Client: The target is GTP cyclohydrolase from Hyphomicrobiales, possibly just one domain of it: MIVISLTYVQPMEEVEKHFDGHIEWLNRHYQAGDFVASGRKVPRTGGVILSHGTIEEVEAICREDPFVAEGVATFELTEVDFSRTLPALEGLKG

The starting design is an 86-residue minibinder: SNPRNARFYLVKAREAIPIIREKLKEFQEKEPPVDTQVDVLTILIGYKKIIREILEETGSEEAKEILEELEEISRGFIELFWDKIA

Predicted starting complex, target first:
Amino acid sequence: MIVISLTYVQPMEEVEKHFDGHIEWLNRHYQAGDFVASGRKVPRTGGVILSHGTIEEVEAICREDPFVAEGVATFELTEVDFSRTLPALEGLKG
Amino acid sequence: SNPRNARFYLVKAREAIPIIREKLKEFQEKEPPVDTQVDVLTILIGYKKIIREILEETGSEEAKEILEELEEISRGFIELFWDKIA
């Protein structure tokens, strides 16, 4: 699994200009089965997305995000090998 | 690009506006599951995209008016939903 950490680097008024494209990007990758879960950071400095795929595949996915492409967010990727989950979340493993 | 297709989408968007506006009002008063909010938002974004294309291709004043209403509603969804989106 890949943890995507998005961090906003422009004022919210600039980020909001790309809101529709970002939602479309999220929907596309949820429908493709790449994205498993996502949410805002607390405090709200960006967002986190949990994705299937390799580091290289997910890096390409992130560069499609209008927030990244238009320079209003940056991203960092962390690969996680989930060794322990609740039974309902076994799909996170391997 | 097809004038009949353009007219079809203008009518559909005009019919959808009061429904989407009522949904925004409902969501502001009682917060539903995020997936329900995303479904309505996705429909709204779809209409904005189609109507923007019609406006760019034709210069239609009706398309401009519809797009302005859709953008007003969209600002309401951004304010509501921004705290929940990555």

All structures and outcomes here are computed predictions, and none is measured.

The first swap is Ile85Ala, at a binder loop residue resting against the target's Leu26. Does it strengthen or weaken the predicted complex?

Consultant: It weakens it, in the prediction. The mutant has no reliable placement on the target, so its contacts are unknown. Alanine may simply offer too little nonpolar surface.

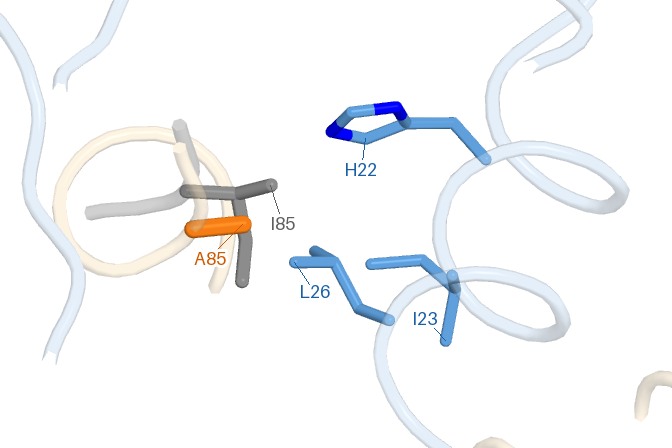
Ile85Ala, with the old side chain gray, the new one orange, and target residues His22, Ile23 and Leu26 blue. These views use one predicted model apiece and draw its polar contacts as dashes; the description keeps to bonds found in a majority of the models.

Client: Glu69Lys reverses a charge in the binder's third helix, where the glutamate has no lasting target contact. Would it be expected to raise or lower binding?

Consultant: Neither; predicted binding is about the same. Lysine finds no steady partner either, which probably explains it. The binder's Trp82 gains contact with target Glu16, but the starting design remains the incumbent.

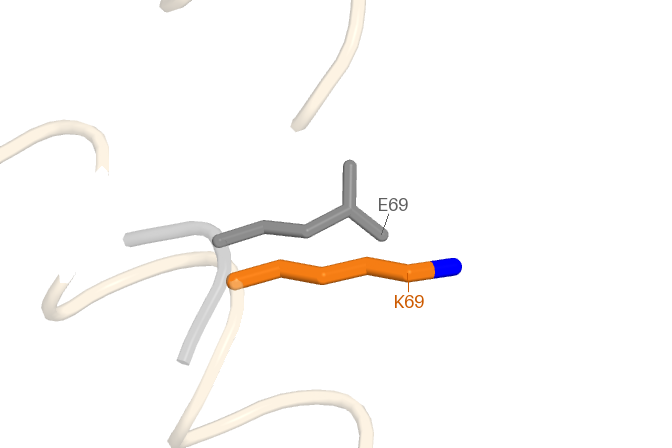
Glu69Lys, with no target residue near enough to draw.

Client: Lys48, in the binder's second helix, forms a salt bridge with target Asp20. Tell me whether Lys48Arg affects binding.

Consultant: It seems to: modelled binding weakens, and the arrangement of the complex becomes uncertain. Arginine keeps the positive charge, so the site may also depend on lysine's size or flexibility.

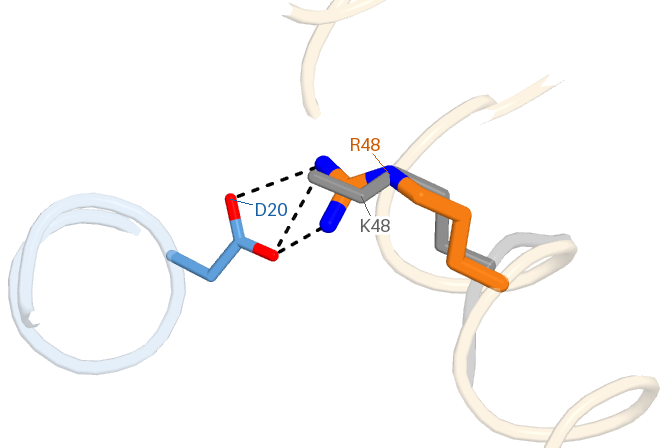
Lys48Arg beside target Asp20.

Client: Thr42Ile replaces a second-helix threonine that hydrogen-bonds to target Asn27. Claim: this mutant and the incumbent bind about equally. True or false?

Consultant: False; the mutant is predicted to bind better and becomes the incumbent. Isoleucine lies against target Ile23, Glu24 and Asn27, and the binder's Trp82 picks up target Glu16. Broader packing along the target helix apparently outweighs the lost hydrogen bond.

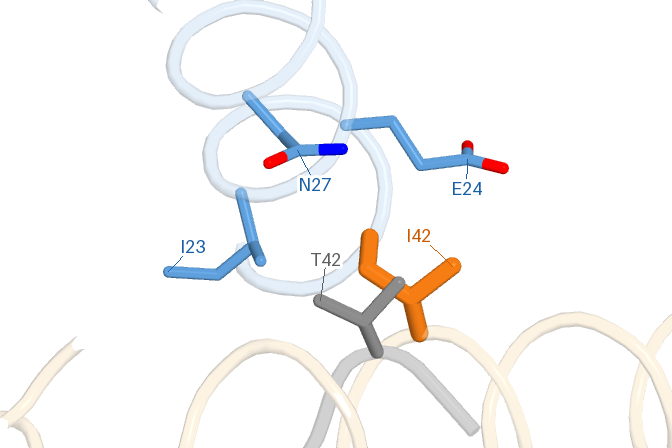
Thr42Ile with target Ile23, Glu24 and Asn27.

Client: The binder's terminal Ala86 touches target Gly39 and Gly47. Could you tell me how binding shifts, if at all, with Ala86Pro?

Consultant: It shifts upward in the prediction, so the swap is carried forward. Proline nestles against target Leu26, Ser38, Gly47 and Ile49, with a backbone hydrogen bond to His22, while the binder's Ile85 reaches target Phe19. The rigid ring may settle the tail between the target's helix and strands.

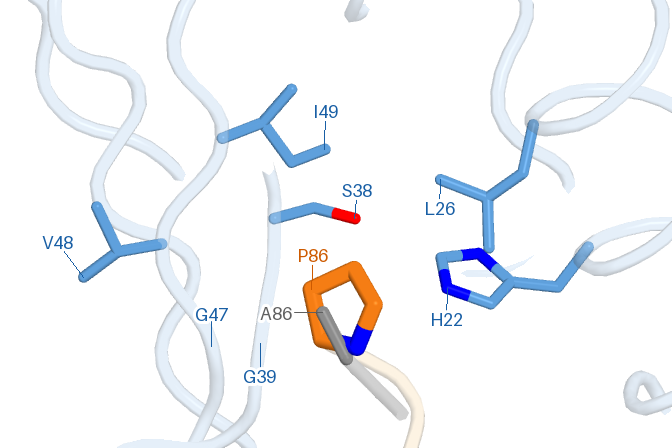
Ala86Pro among target residues including His22, Leu26, Ser38, Gly47 and Ile49.

Client: The binder's Lys49, on the second helix, makes a salt bridge to target Glu24. Does Lys49Leu strengthen or weaken the complex?

Consultant: It weakens the modelled complex. Leucine only grazes Glu24, and the binder's Ile85 loses target Leu26. The likely cost is giving up a charge pair for almost no packing.

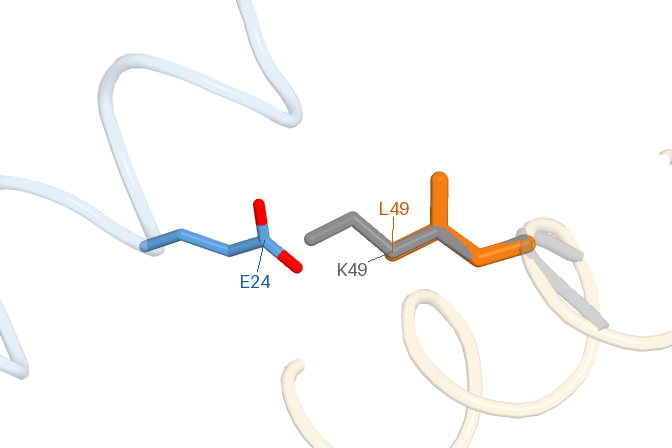
Lys49Leu beside target Glu24.

Client: Leu41, on the same binder helix, sits against target Phe19 and Ile23. Relative to the incumbent, would Leu41Phe be expected to raise or lower binding?

Consultant: Lower it, by the prediction. Phenylalanine keeps those partners, and the binder's Pro86 gains target Gly39. However, the binder's Ile45 and Phe81 lose target Ile23, and its Ile78 loses target Glu16. The larger ring may push its neighbors off the surface.

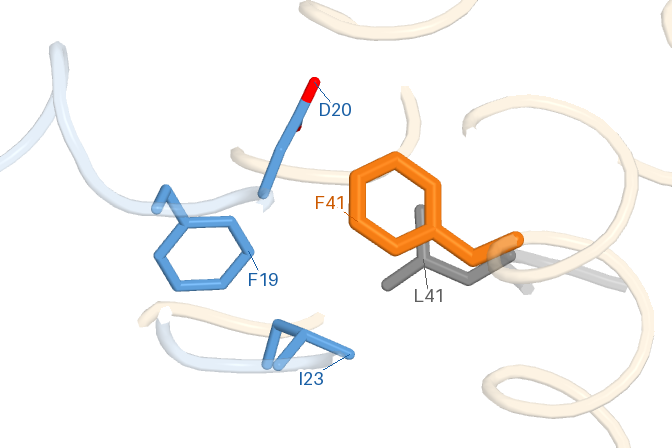
Leu41Phe with target Phe19, Asp20 and Ile23.

Client: Ser60 lies in a binder loop with no persistent target contact. Tell me whether Ser60Asp affects binding.

Consultant: It doesn't appear to; computed binding is about level, and the incumbent stays. Aspartate makes no stable contact either, so the position probably lies too far from the interface to matter.

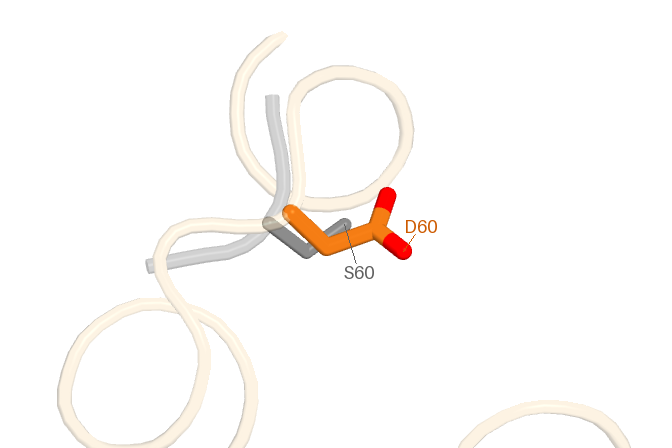
Ser60Asp, with no target residue within drawing distance.

Client: Ile85Phe changes the binder loop residue that now touches target Phe19, Ile23 and Leu26. Claim: mutant and incumbent bind about equally. True or false?

Consultant: False; the mutant is predicted to bind worse. Phenylalanine keeps only target Ile23, which the binder's Phe81 stops touching. Since alanine also loses here, the site seems to suit a medium-sized aliphatic side chain.

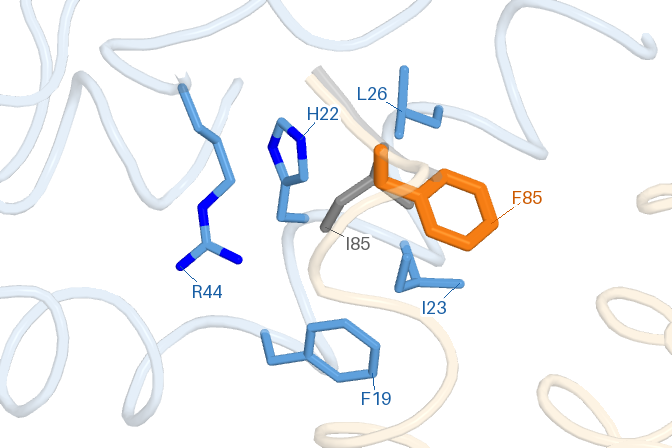
Ile85Phe with target Phe19, His22, Ile23, Leu26 and Arg44.

Client: The binder's Pro86 contacts target Leu26, Ser38, Gly47 and Ile49, with a backbone hydrogen bond to His22. How does binding shift, if at all, with Pro86Ser?

Consultant: Predicted binding shifts downward. Serine holds no steady contact, the binder's Trp82 loses target Val15, and its Ile85 loses target Leu26. A small, polar, more flexible residue plausibly lets the tail come loose.

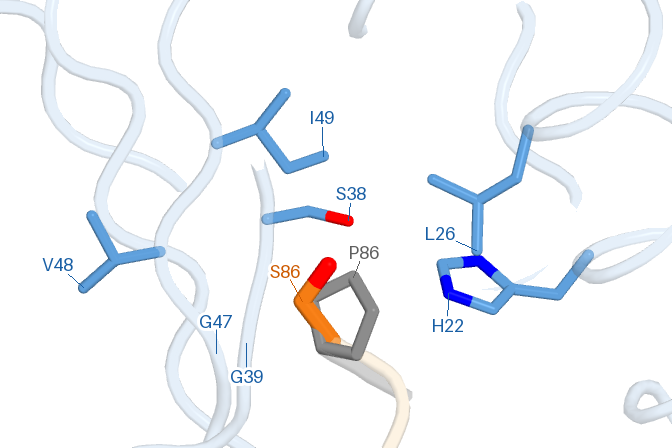
Pro86Ser among target residues including His22, Leu26, Ser38, Gly47 and Ile49.

Client: Leu41Ala shortens the binder side chain lying on target Phe19 and Ile23. Does it strengthen or weaken the complex?

Consultant: It is expected to weaken it. Alanine just brushes Ile23 and no longer reaches Phe19. With both a smaller and a larger replacement losing, leucine appears to match the available space.

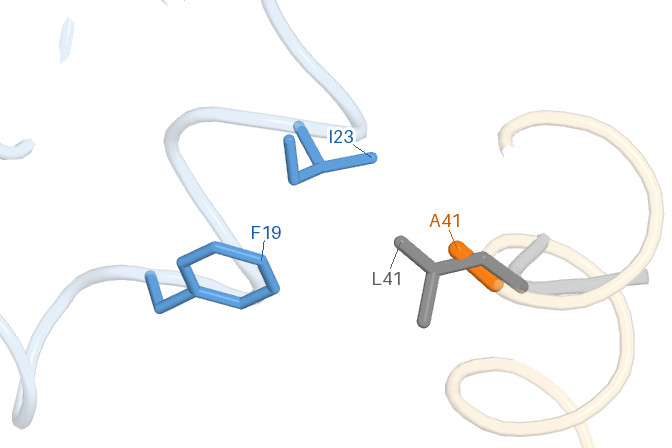
Leu41Ala with target Phe19 and Ile23.

Client: Ile45, in the binder's second helix, leans on target Asp20, Ile23 and Glu24. Would Ile45Asn be expected to raise or lower binding?

Consultant: Lower it, and by a large predicted margin. No dependable bound arrangement emerges, so new contacts can't be read. Presumably isoleucine covers Ile23 and the carbon portions of the neighboring acids, a job that suits a polar amide poorly.

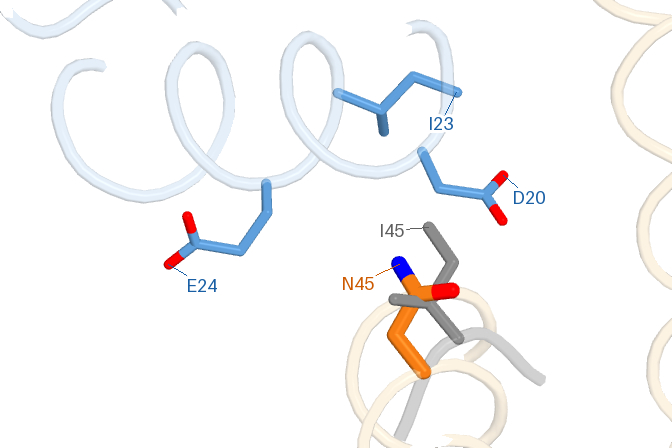
Ile45Asn with target Asp20, Ile23 and Glu24.

Client: Asp83, in the binder's tail loop, touches target Arg40, makes a backbone hydrogen bond to it, and forms a salt bridge with target Arg44. Tell me whether Asp83Tyr affects binding.

Consultant: It seems to: modelled binding weakens sharply. Tyrosine rests on Arg44, but the salt bridge and the Arg40 contacts disappear, and the binder's Ile85 leaves target Leu26. This positively charged patch probably prefers a compact acid.

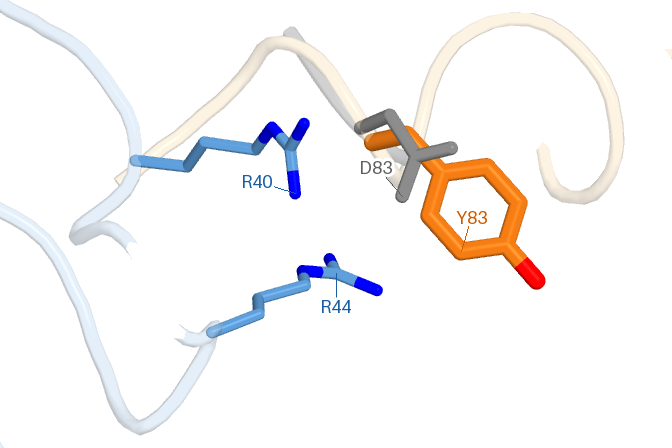
Asp83Tyr with target Arg40 and Arg44.

Client: Lys48Glu replaces the binder lysine that pairs with target Asp20. Claim: this mutant binds about as well as the incumbent. True or false?

Consultant: False; it is predicted to bind far worse. Glutamate puts a negative charge near Asp20, and the binder's Ile85 again loses target Leu26. Attraction likely turns into repulsion, which would explain a heavier penalty than arginine's.

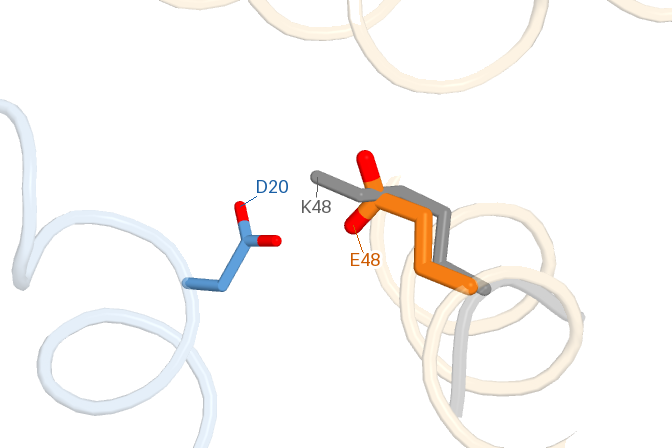
Lys48Glu beside target Asp20.

Client: Pro86Ile replaces the binder proline lying against target Leu26, Ser38, Gly47 and Ile49 and hydrogen-bonded to His22. Can you tell me how binding shifts, if at all?

Consultant: Computed binding shifts downward. Isoleucine keeps the backbone bond to His22 and touches target Leu26, Gly39, Arg40, Gly47 and Ile49, though the binder's Ile85 loses Leu26. Such similar contacts don't readily explain the drop; proline's shape or backbone restraint may be what counts.

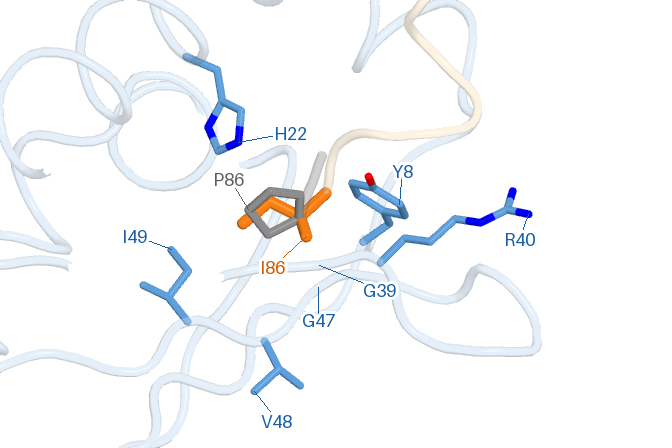
Pro86Ile among target residues including His22, Gly39, Arg40, Gly47 and Ile49.

Client: Ile45Arg puts a positive charge where the binder's isoleucine meets target Asp20, Ile23 and Glu24. Does it strengthen or weaken the complex?

Consultant: It greatly weakens the predicted complex, and the binder can't be placed with any certainty. Together with the asparagine result, that suggests nonpolar packing matters more here than matching the nearby acids.

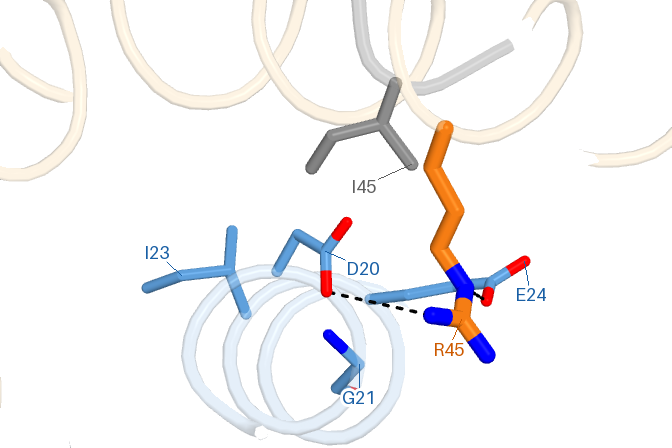
Ile45Arg with target Asp20, Gly21, Ile23 and Glu24.

Client: Phe81, in the binder's third helix, contacts target Phe19 and Ile23. Relative to the incumbent, would Phe81Leu be expected to raise or lower binding?

Consultant: Raise it, according to the prediction, making this mutant the incumbent. Leucine only skims Phe19, and the binder's Ile85 loses target Leu26, so the contacts don't explain the gain. Relief of crowding is one possibility.

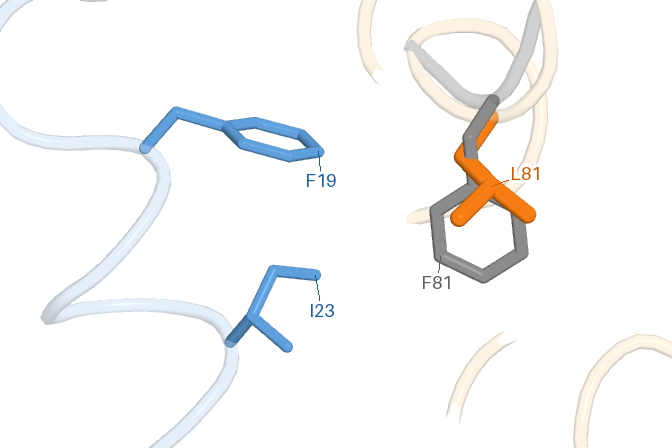
Phe81Leu with target Phe19 and Ile23.

Client: Which design comes out best overall?

Consultant: The one carrying Thr42Ile + Phe81Leu + Ala86Pro. It is predicted to bind far better than the start, and its interface is modelled with confidence. Its sequence is: SNPRNARFYLVKAREAIPIIREKLKEFQEKEPPVDTQVDVLIILIGYKKIIREILEETGSEEAKEILEELEEISRGFIELLWDKIP

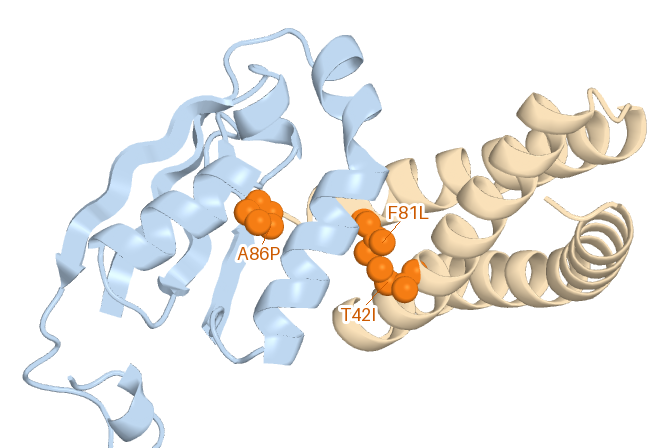
The final complex, with the target pale blue, the binder pale orange, and side chains that differ from the start as orange spheres.

Client: What does this target want from a binder?

Consultant: The predictions favor well-fitted nonpolar side chains over the target helix bearing Phe19 and Ile23. On the binder, that means leucine at 41 and isoleucine at 42, 45 and 85, with leucine preferred to phenylalanine at 81. The binder's Ile78 lies on target Glu16 and Phe19, while its Trp82 spans target Met12, Val15, Glu16, Phe19, Arg44 and Phe67. Neither is swapped, so their importance is inferred from contacts alone.

Around that core, the predictions favor complementary charges: binder Lys48 with target Asp20, binder Lys49 with target Glu24, and binder Asp83 with target Arg44. At binder position 86, proline does better than alanine, serine or isoleucine.

The changes to avoid most are a polar or charged residue at binder position 45, an acid at 48, and tyrosine in place of Asp83. Alanine or phenylalanine at 41 or 85, arginine at 48 and leucine at 49 also cost predicted binding, while the swaps away from the interface, at 60 and 69, make little difference.